# Nanobody variants against an Arsenophonus CesT family chaperone

The target is a CesT family type III secretion system chaperone from Arsenophonus.

Target sequence: MRDEFAAQLTLLYENIGLQLPINFNQIDFSIRVDGKFSVRLIEYPVGRLVLCTVLQTISQEKILELMKFNLINHQMHQPVLAISDDKQLVIWQGFTDMVFSEKNLIGRFDEFVQFSELMLEIIA

Starting nanobody, numbered sequentially rather than by an antibody scheme: EVQLVESGGGLVQPGRSLTLSCAASGFYFRYSEMGWYRQAPGKQRELVAAIANTDTWYADSVKGRFTISRDNAKNSIYLQMNSLRPEDTALYYCAAFDVFSVGRYWGQGTQVTVSS

The predicted pose of the binder on its target:
């Protein structure tokens, strides 16, 4: 199980041209996007990859607006919007059934980044 | 405030046993993944064992010798370490991943030294 997480991490880092930290004893890896936010690469539970972006605190009015993005949609793999204990906007996506196309992993990462950029724009 | 307090470390002879404990507070314990990491001098910290709900994971080097367990009533996890070897000598850390804060938290560590 942890071998699969390590393989996914390696693939993502290589695709972006970054050096993978060799220390798999750290669980919080991240990729900085355009100096605006980080995509955290979380091992949770052990052996599974979760993509996660934590943005700023948002107002209750913005929460109501953002809930529309959690409605049924044809994409079926859209990231989940959530609110942390600290009232920060959280965007996350897991890979529970790991479809093994390397292109799918990279594509999902790119879509996650694009969705996160849109959320950042909406709450600005 | 999240707090993780380890205890139970010490000096033991090879082949003996120890039980480590970690008392947790300041987060929703039942929804967290908890684990034990260790760091030997000059080495990188490594995951030893983890527990999420009832699912457990063990590093190959400790399988069959170490057992992680969880007591939700006491907000605690334990590491039963049997058949200890000199290579198990390390500073052992309790760790938690709390989904509600999207945060990972560490204890201060408890030393386990296995030598003749």
């Amino acid at each position: 199980m942890r071998d699969e997480f390590a393989a996914q991490l390696t693939l993502l880092y290589e695709n972006i041209g970054l050096q993978l930290p060799i220390n798999f004893n750290q669980i919080d890896f991240s990729i900085r996007v355009d100096g605006k936010f980080s995509v955290r690469l979380i091992e949770y539970p052990v052996g599974r990859l979760v993509l996660c972006t934590v943005l700023q605190t948002i107002s209750q009015e913005k929460i109501l607006e953002l809930m529309k993005f959690n409605l049924i949609n044809h994409q079926m793999h859209q990231p989940v919007l959530a609110i942390s204990d600290d009232k920060q906007l959280v965007i996350w996506q897991g890979f529970t059934d790991m479809v093994f196309s390397e292109k799918n992993l990279i594509g999902r990462f790119d879509e996650f980044v694009q969705f996160s950029e849109l959320m950042l724009e909406i709450i600005a | 405030e999240v707090q993780l307090v380890e205890s139970g470390g010490g000096l033991v002879q090879p082949g003996r046993s120890l039980t480590l404990s970690c008392a947790a507070s300041g987060f929703y314990f039942r929804y967290s993944e908890m684990g034990w990491y260790r760091q030997a001098p000059g080495k990188q910290r490594e995951l030893v064992a983890a527990i999420a709900n009832t699912d457990t994971w063990y590093a190959d080097s400790v399988k069959g010798r170490f057992t992680i367990s969880r007591d939700n009533a006491k907000n605690s996890i334990y590491l039963q370490m049997n058949s200890l070897r000199p290579e198990d000598t390390a500073l052992y850390y309790c760790a938690a991943f709390d989904v509600f804060s999207v945060g990972r938290y560490w204890g201060q560590g408890t030393q386990v030294t296995v030598s003749s």

All structures and binding effects described here come from computation, not measurement.

Round 1. Per the model, V99Y lowers binding relative to the starting design, which remains the baseline. In the binder's CDR3, V99 rests against target Y44, whereas the tyrosine variant cannot be placed reliably on the target. The space beside Y44 may suit a compact side chain better than a second aromatic ring.

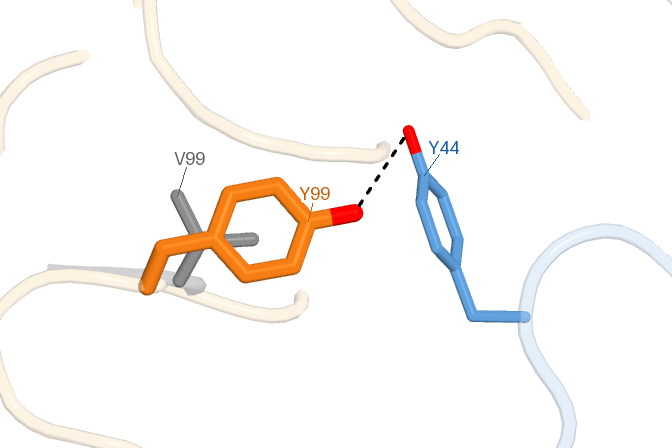
Close-up of V99Y with target Y44, showing the old side chain in gray, the new one in orange and the target residue in blue. Only one of the repeated predictions is pictured each time, with dashes for its possible hydrogen bonds; only those that persist from model to model count as bonds in the text.

Round 2. F97M/R104M appears unfavorable to predicted binding and is dropped. In the baseline CDR3, F97 lies against target I42 and Y44, while R104 contacts target I27 and forms a salt bridge with D28. The variant has no well-defined binding mode. Methionine supplies neither a flat ring nor a positive charge, and either loss could be responsible.

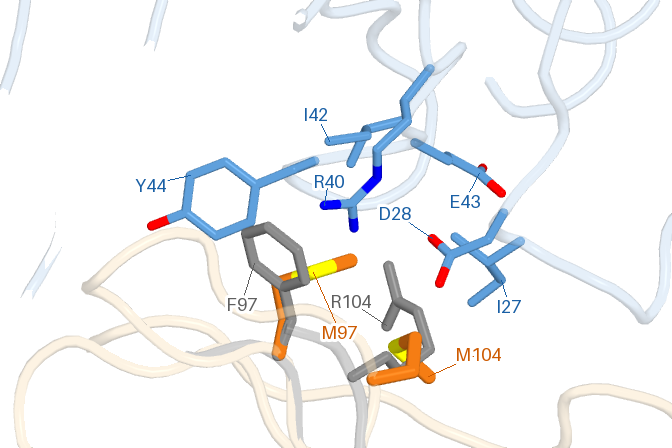
F97M/R104M overlaid on the baseline pose, with target I27, D28, R40, I42, E43 and Y44.

Round 3. Computed binding improves with A52L/G103K, and both changes enter the baseline. In CDR2, A52 has no stable contact, but the longer leucine reaches target Y44 and P45. In CDR3, G103 only grazes target R40, whereas lysine forms a salt bridge with target D86. Binder framework residue R45 also gains contact with target I27. Added hydrophobic burial and charge pairing are both plausible contributors, and this round does not separate them.

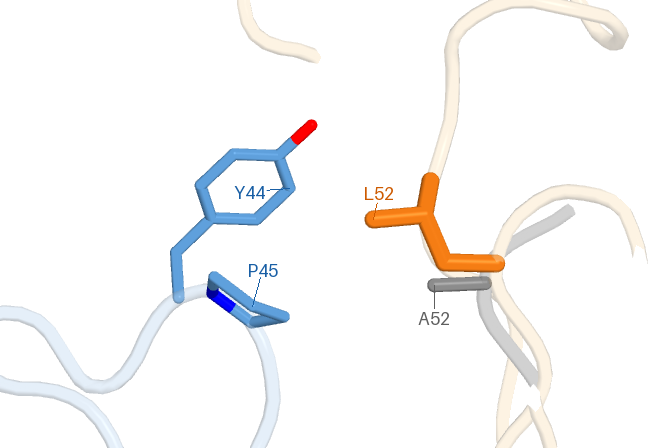
Close-up of A52L with target Y44 and P45.

Round 4. Predicted affinity for the L52Y/W57D variant falls sharply, so the baseline stands. Before the changes, these CDR2 residues cover adjoining surfaces: L52 meets target Y44 and P45, and W57 meets target M1, R2 and V46. Afterward, no dependable complex emerges. Tyrosine may crowd the first site, and aspartate may leave much of the second uncovered.

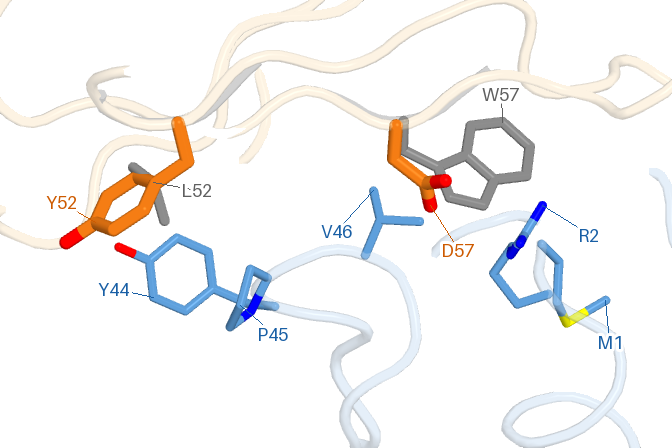
Close-up of L52Y/W57D with target M1, R2, Y44, P45 and V46.

Round 5. The binder with R104Q is predicted to underperform the baseline and is set aside. In this baseline, R104 only brushes target I27, I42 and E43. Glutamine settles against I27, but binder R45 loses its contact with that residue. That loss, or the removal of a positive charge near acidic target residues, may outweigh the new packing.

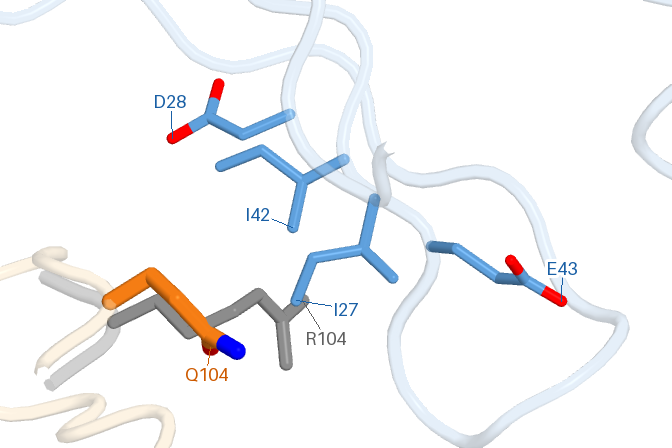
Close-up of R104Q with target I27, D28, I42 and E43.

Round 6. The S32A/F100R variant has a tighter modelled grip on the target and becomes the baseline. In CDR3, F100 makes a backbone-to-backbone hydrogen bond with target D85. Arginine keeps that bond, lies against D85 and forms a salt bridge with it. A close approach between the negative charges of binder D98 and target D85 disappears, as does the contact of binder R45 with target I27. CDR1 position 32 has no stable contact as either residue, so arginine is the likelier contributor, although it is not isolated here.

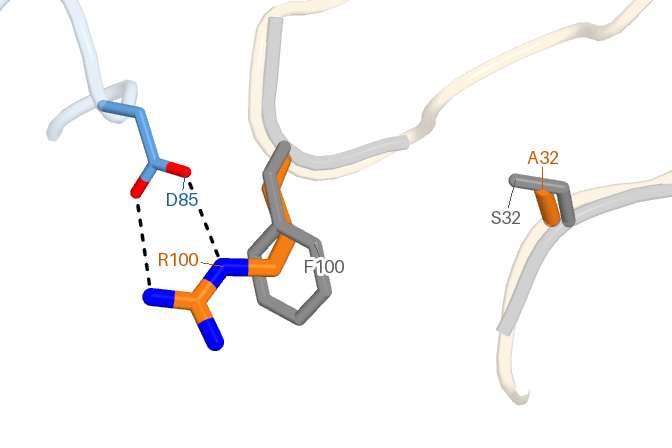
Close-up of S32A/F100R with target D85.

Round 7. With R100L, modelled binding moves downward, and arginine is retained. Leucine preserves the backbone hydrogen bond to target D85 but gives up the packing and the salt bridge. Binder D98 again sits close to D85, and binder R104 loses a salt bridge that it makes with target D28 in this baseline. This single change supports the inference that the acidic loop favors a positive side chain at position 100.

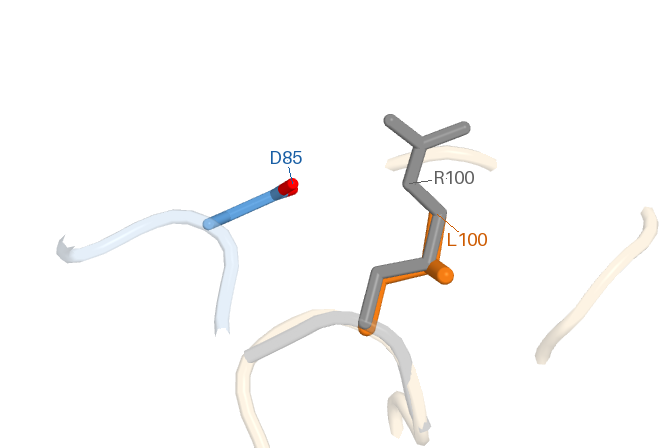
Close-up of R100L with target D85.

Round 8. Placed in the baseline, Y31L/E33L seems strongly unfavorable to predicted binding and is not kept. In CDR1, Y31 makes only glancing contact with target Y44, while E33 lies along Y44 and P45 and hydrogen bonds to the backbone of target V46. The variant's position on the target is uncertain. A leucine side chain cannot make that hydrogen bond, which offers one explanation, but a cost from losing Y31 is not excluded.

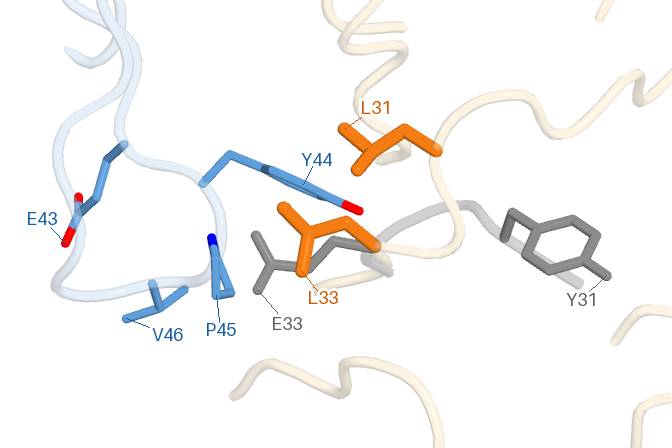
Y31L/E33L overlaid on the baseline pose, with target E43, Y44, P45 and V46.

Round 9. Computed binding worsens greatly with V102W, so valine stays. In CDR3, V102 fits against target V54 and V90, and its backbone hydrogen bonds to target R40. Tryptophan keeps the bond but contacts target I42, V50 and W92 instead. Binder R104 gains a hydrogen bond to the backbone of target E43. However, binder Y37 leaves target I27, R100 loses its backbone bond to target D85, and K103 loses its salt bridge to target D86. The large ring probably fits only by displacing other parts of the interface.

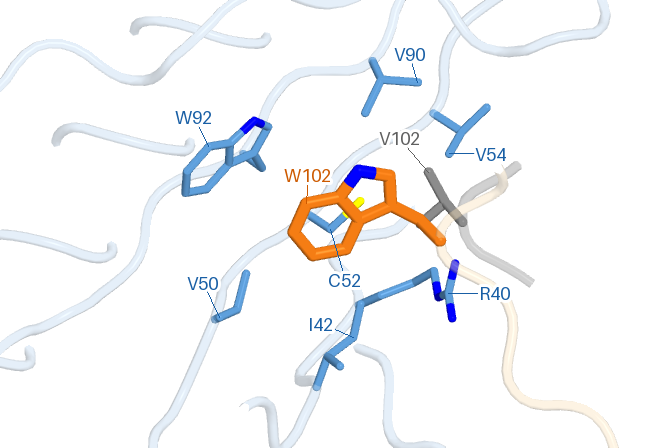
Close-up of V102W with target R40, I42, V50, C52, V54, V90 and W92.

Round 10. Predicted affinity for V99F/R100F drops steeply, leaving the baseline unchanged. F99 contacts target Y44 as valine does, while F100 retains only the backbone bond to target D85. Binder D98 is again close to D85, and the salt bridge from binder R104 to target D28 is lost. Removing the arginine probably accounts for part of the decline, and extra bulk at position 99 may add to it.

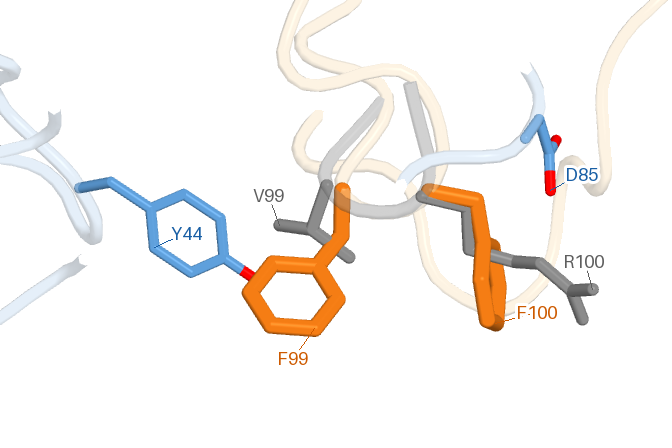
Close-up of V99F/R100F with target Y44 and D85.

Round 11. The binder with F97Y/R100E is expected to fall far short of the baseline and is discarded. The baseline sets F97 against target I42 and Y44 and pairs R100 with target D85, but the variant yields no trustworthy arrangement. Glutamate would be likely to repel D85, and tyrosine would bring a hydroxyl into a largely nonpolar contact. Their separate costs are unknown.

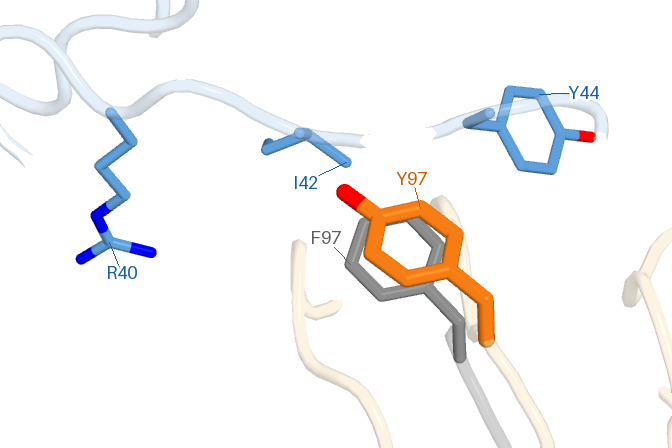
Close-up of F97Y with target R40, I42 and Y44.

Round 12. The Y28T variant's predicted hold on the target is tighter than before, and the change is carried forward. Neither tyrosine nor threonine at this CDR1 position touches the target consistently, so the contacts do not explain the gain.

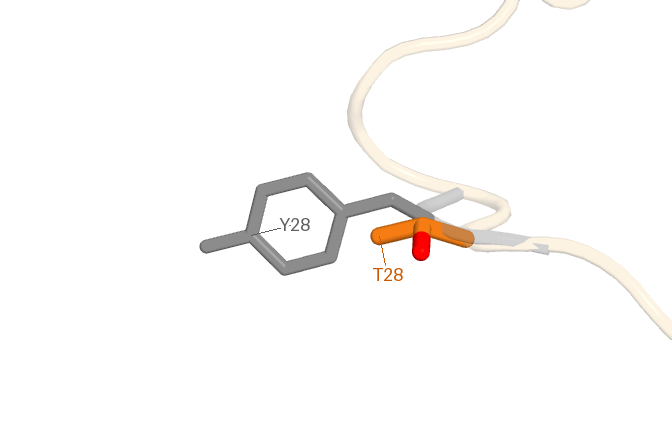
Close-up of Y28T, with no target residue near enough to be drawn.

Round 13. According to the model, binding declines after W57D/R100L, and neither change is adopted. W57 lies against target R2 and V46, whereas aspartate forms a salt bridge with R2 and still contacts V46. L100 keeps the backbone bond and packing with target D85 but lacks the salt bridge. Elsewhere, binder Q39 gains a hydrogen bond to target N25, binder A50 meets V46, and binder Q44 exchanges its hydrogen bond to target N23 for contact with F24. These additions apparently do not make up for the losses, though the effect of W57D alone is unresolved.

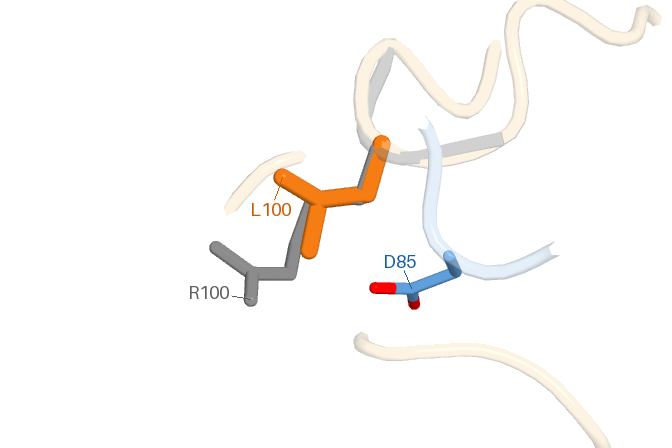
Close-up of R100L with target D85.

Round 14. A50R appears detrimental to computed binding, so alanine remains. In CDR2, A50 only skims target V46. Arginine presses against V46 and engages target E43 through a salt bridge and a hydrogen bond to its backbone, but it also approaches the positive target R2. Binder E33 loses its contact with target P45 and its bond to V46, and binder L47 separates from V46. Repulsion and disturbed neighbors seem to cost more than the new pairing provides.

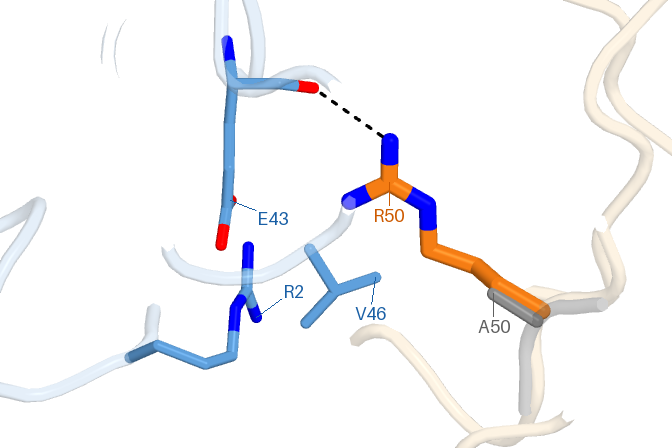
Close-up of A50R with target R2, E43 and V46.

Round 15. Modelled binding worsens with L52V/R100A, and the baseline is kept. The shorter V52 still touches target Y44 but no longer reaches P45. A100 keeps only the backbone bond to target D85, and binder D98 again lies near that like charge. Both reduced hydrophobic coverage and the missing salt bridge may contribute.

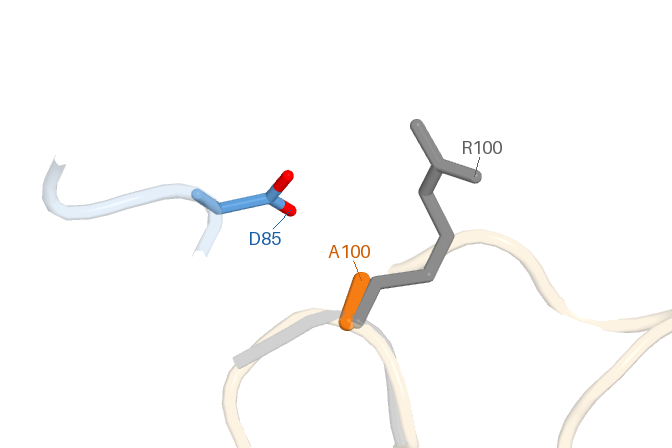
Close-up of R100A with target D85.

Round 16. Predicted affinity for V99L/R104G goes down sharply, and the variant is rejected. In the baseline, V99 contacts target Y44 and R104 contacts target I27, while the variant has no reliably modelled placement. Leucine may fit poorly beside Y44, and glycine removes a side chain and may loosen CDR3.

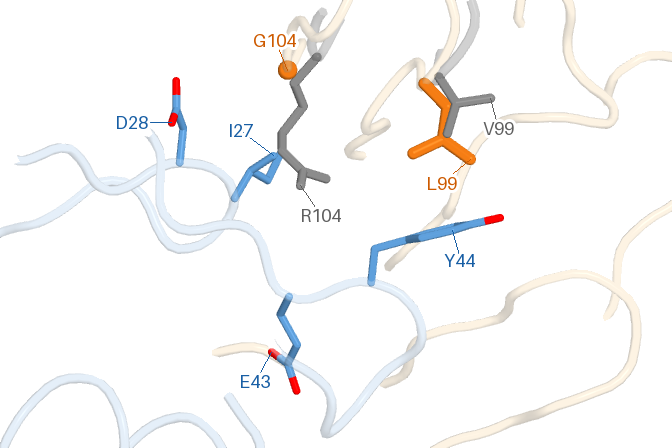
Close-up of V99L/R104G with target I27, D28, E43 and Y44.

The best design in the series is the baseline set in round 12, which carries Y28T/S32A/A52L/F100R/G103K. Its predicted binding is far better than that of the starting nanobody, and its interface is modelled with confidence.

Final sequence: EVQLVESGGGLVQPGRSLTLSCAASGFTFRYAEMGWYRQAPGKQRELVAAILNTDTWYADSVKGRFTISRDNAKNSIYLQMNSLRPEDTALYYCAAFDVRSVKRYWGQGTQVTVSS

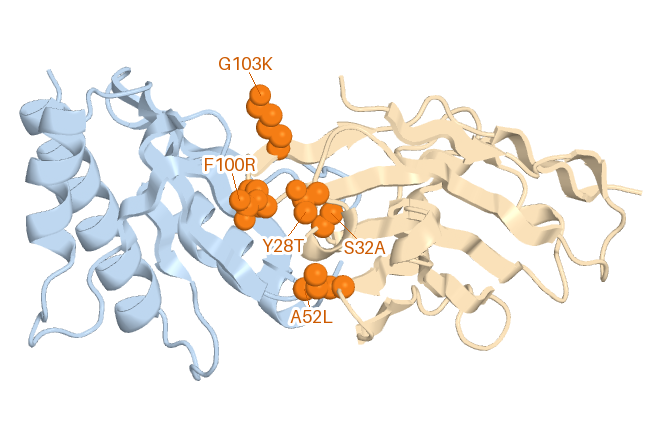
The whole final complex, with the target in pale blue, the binder in pale orange and the side chains that differ from the start as orange spheres.

The predictions favor a binder that closely covers the target surface formed by I42, Y44, P45 and V46. In the best design, this coverage comes from aromatic F97 and W57, compact V99, a leucine at position 52 long enough to reach P45, and E33, whose polar end bonds to the V46 backbone. A small hydrophobic residue at binder position 102 suits target V54 and V90. The binder's framework also participates, with L47 on target V46, Q44 on target N23 and N25, and Y37, R45 and W106 around target I27.

At the target's acidic D85 and D86, the predictions favor positive binder side chains: arginine at position 100 and, on less direct evidence, lysine at 103. Arginine is also preferred to glutamine at 104, and threonine to tyrosine at 28, the latter without an evident structural reason. The predictions argue against removing the positive charge at 100, placing tryptophan at 102 or tyrosine at 99, and introducing arginine at 50 near target R2. Replacements of binder E33, L52, F97 and W57 also rank lower, though only as parts of paired changes. At positions 50 and 102, new contacts come with weaker predicted binding when established ones are lost in exchange.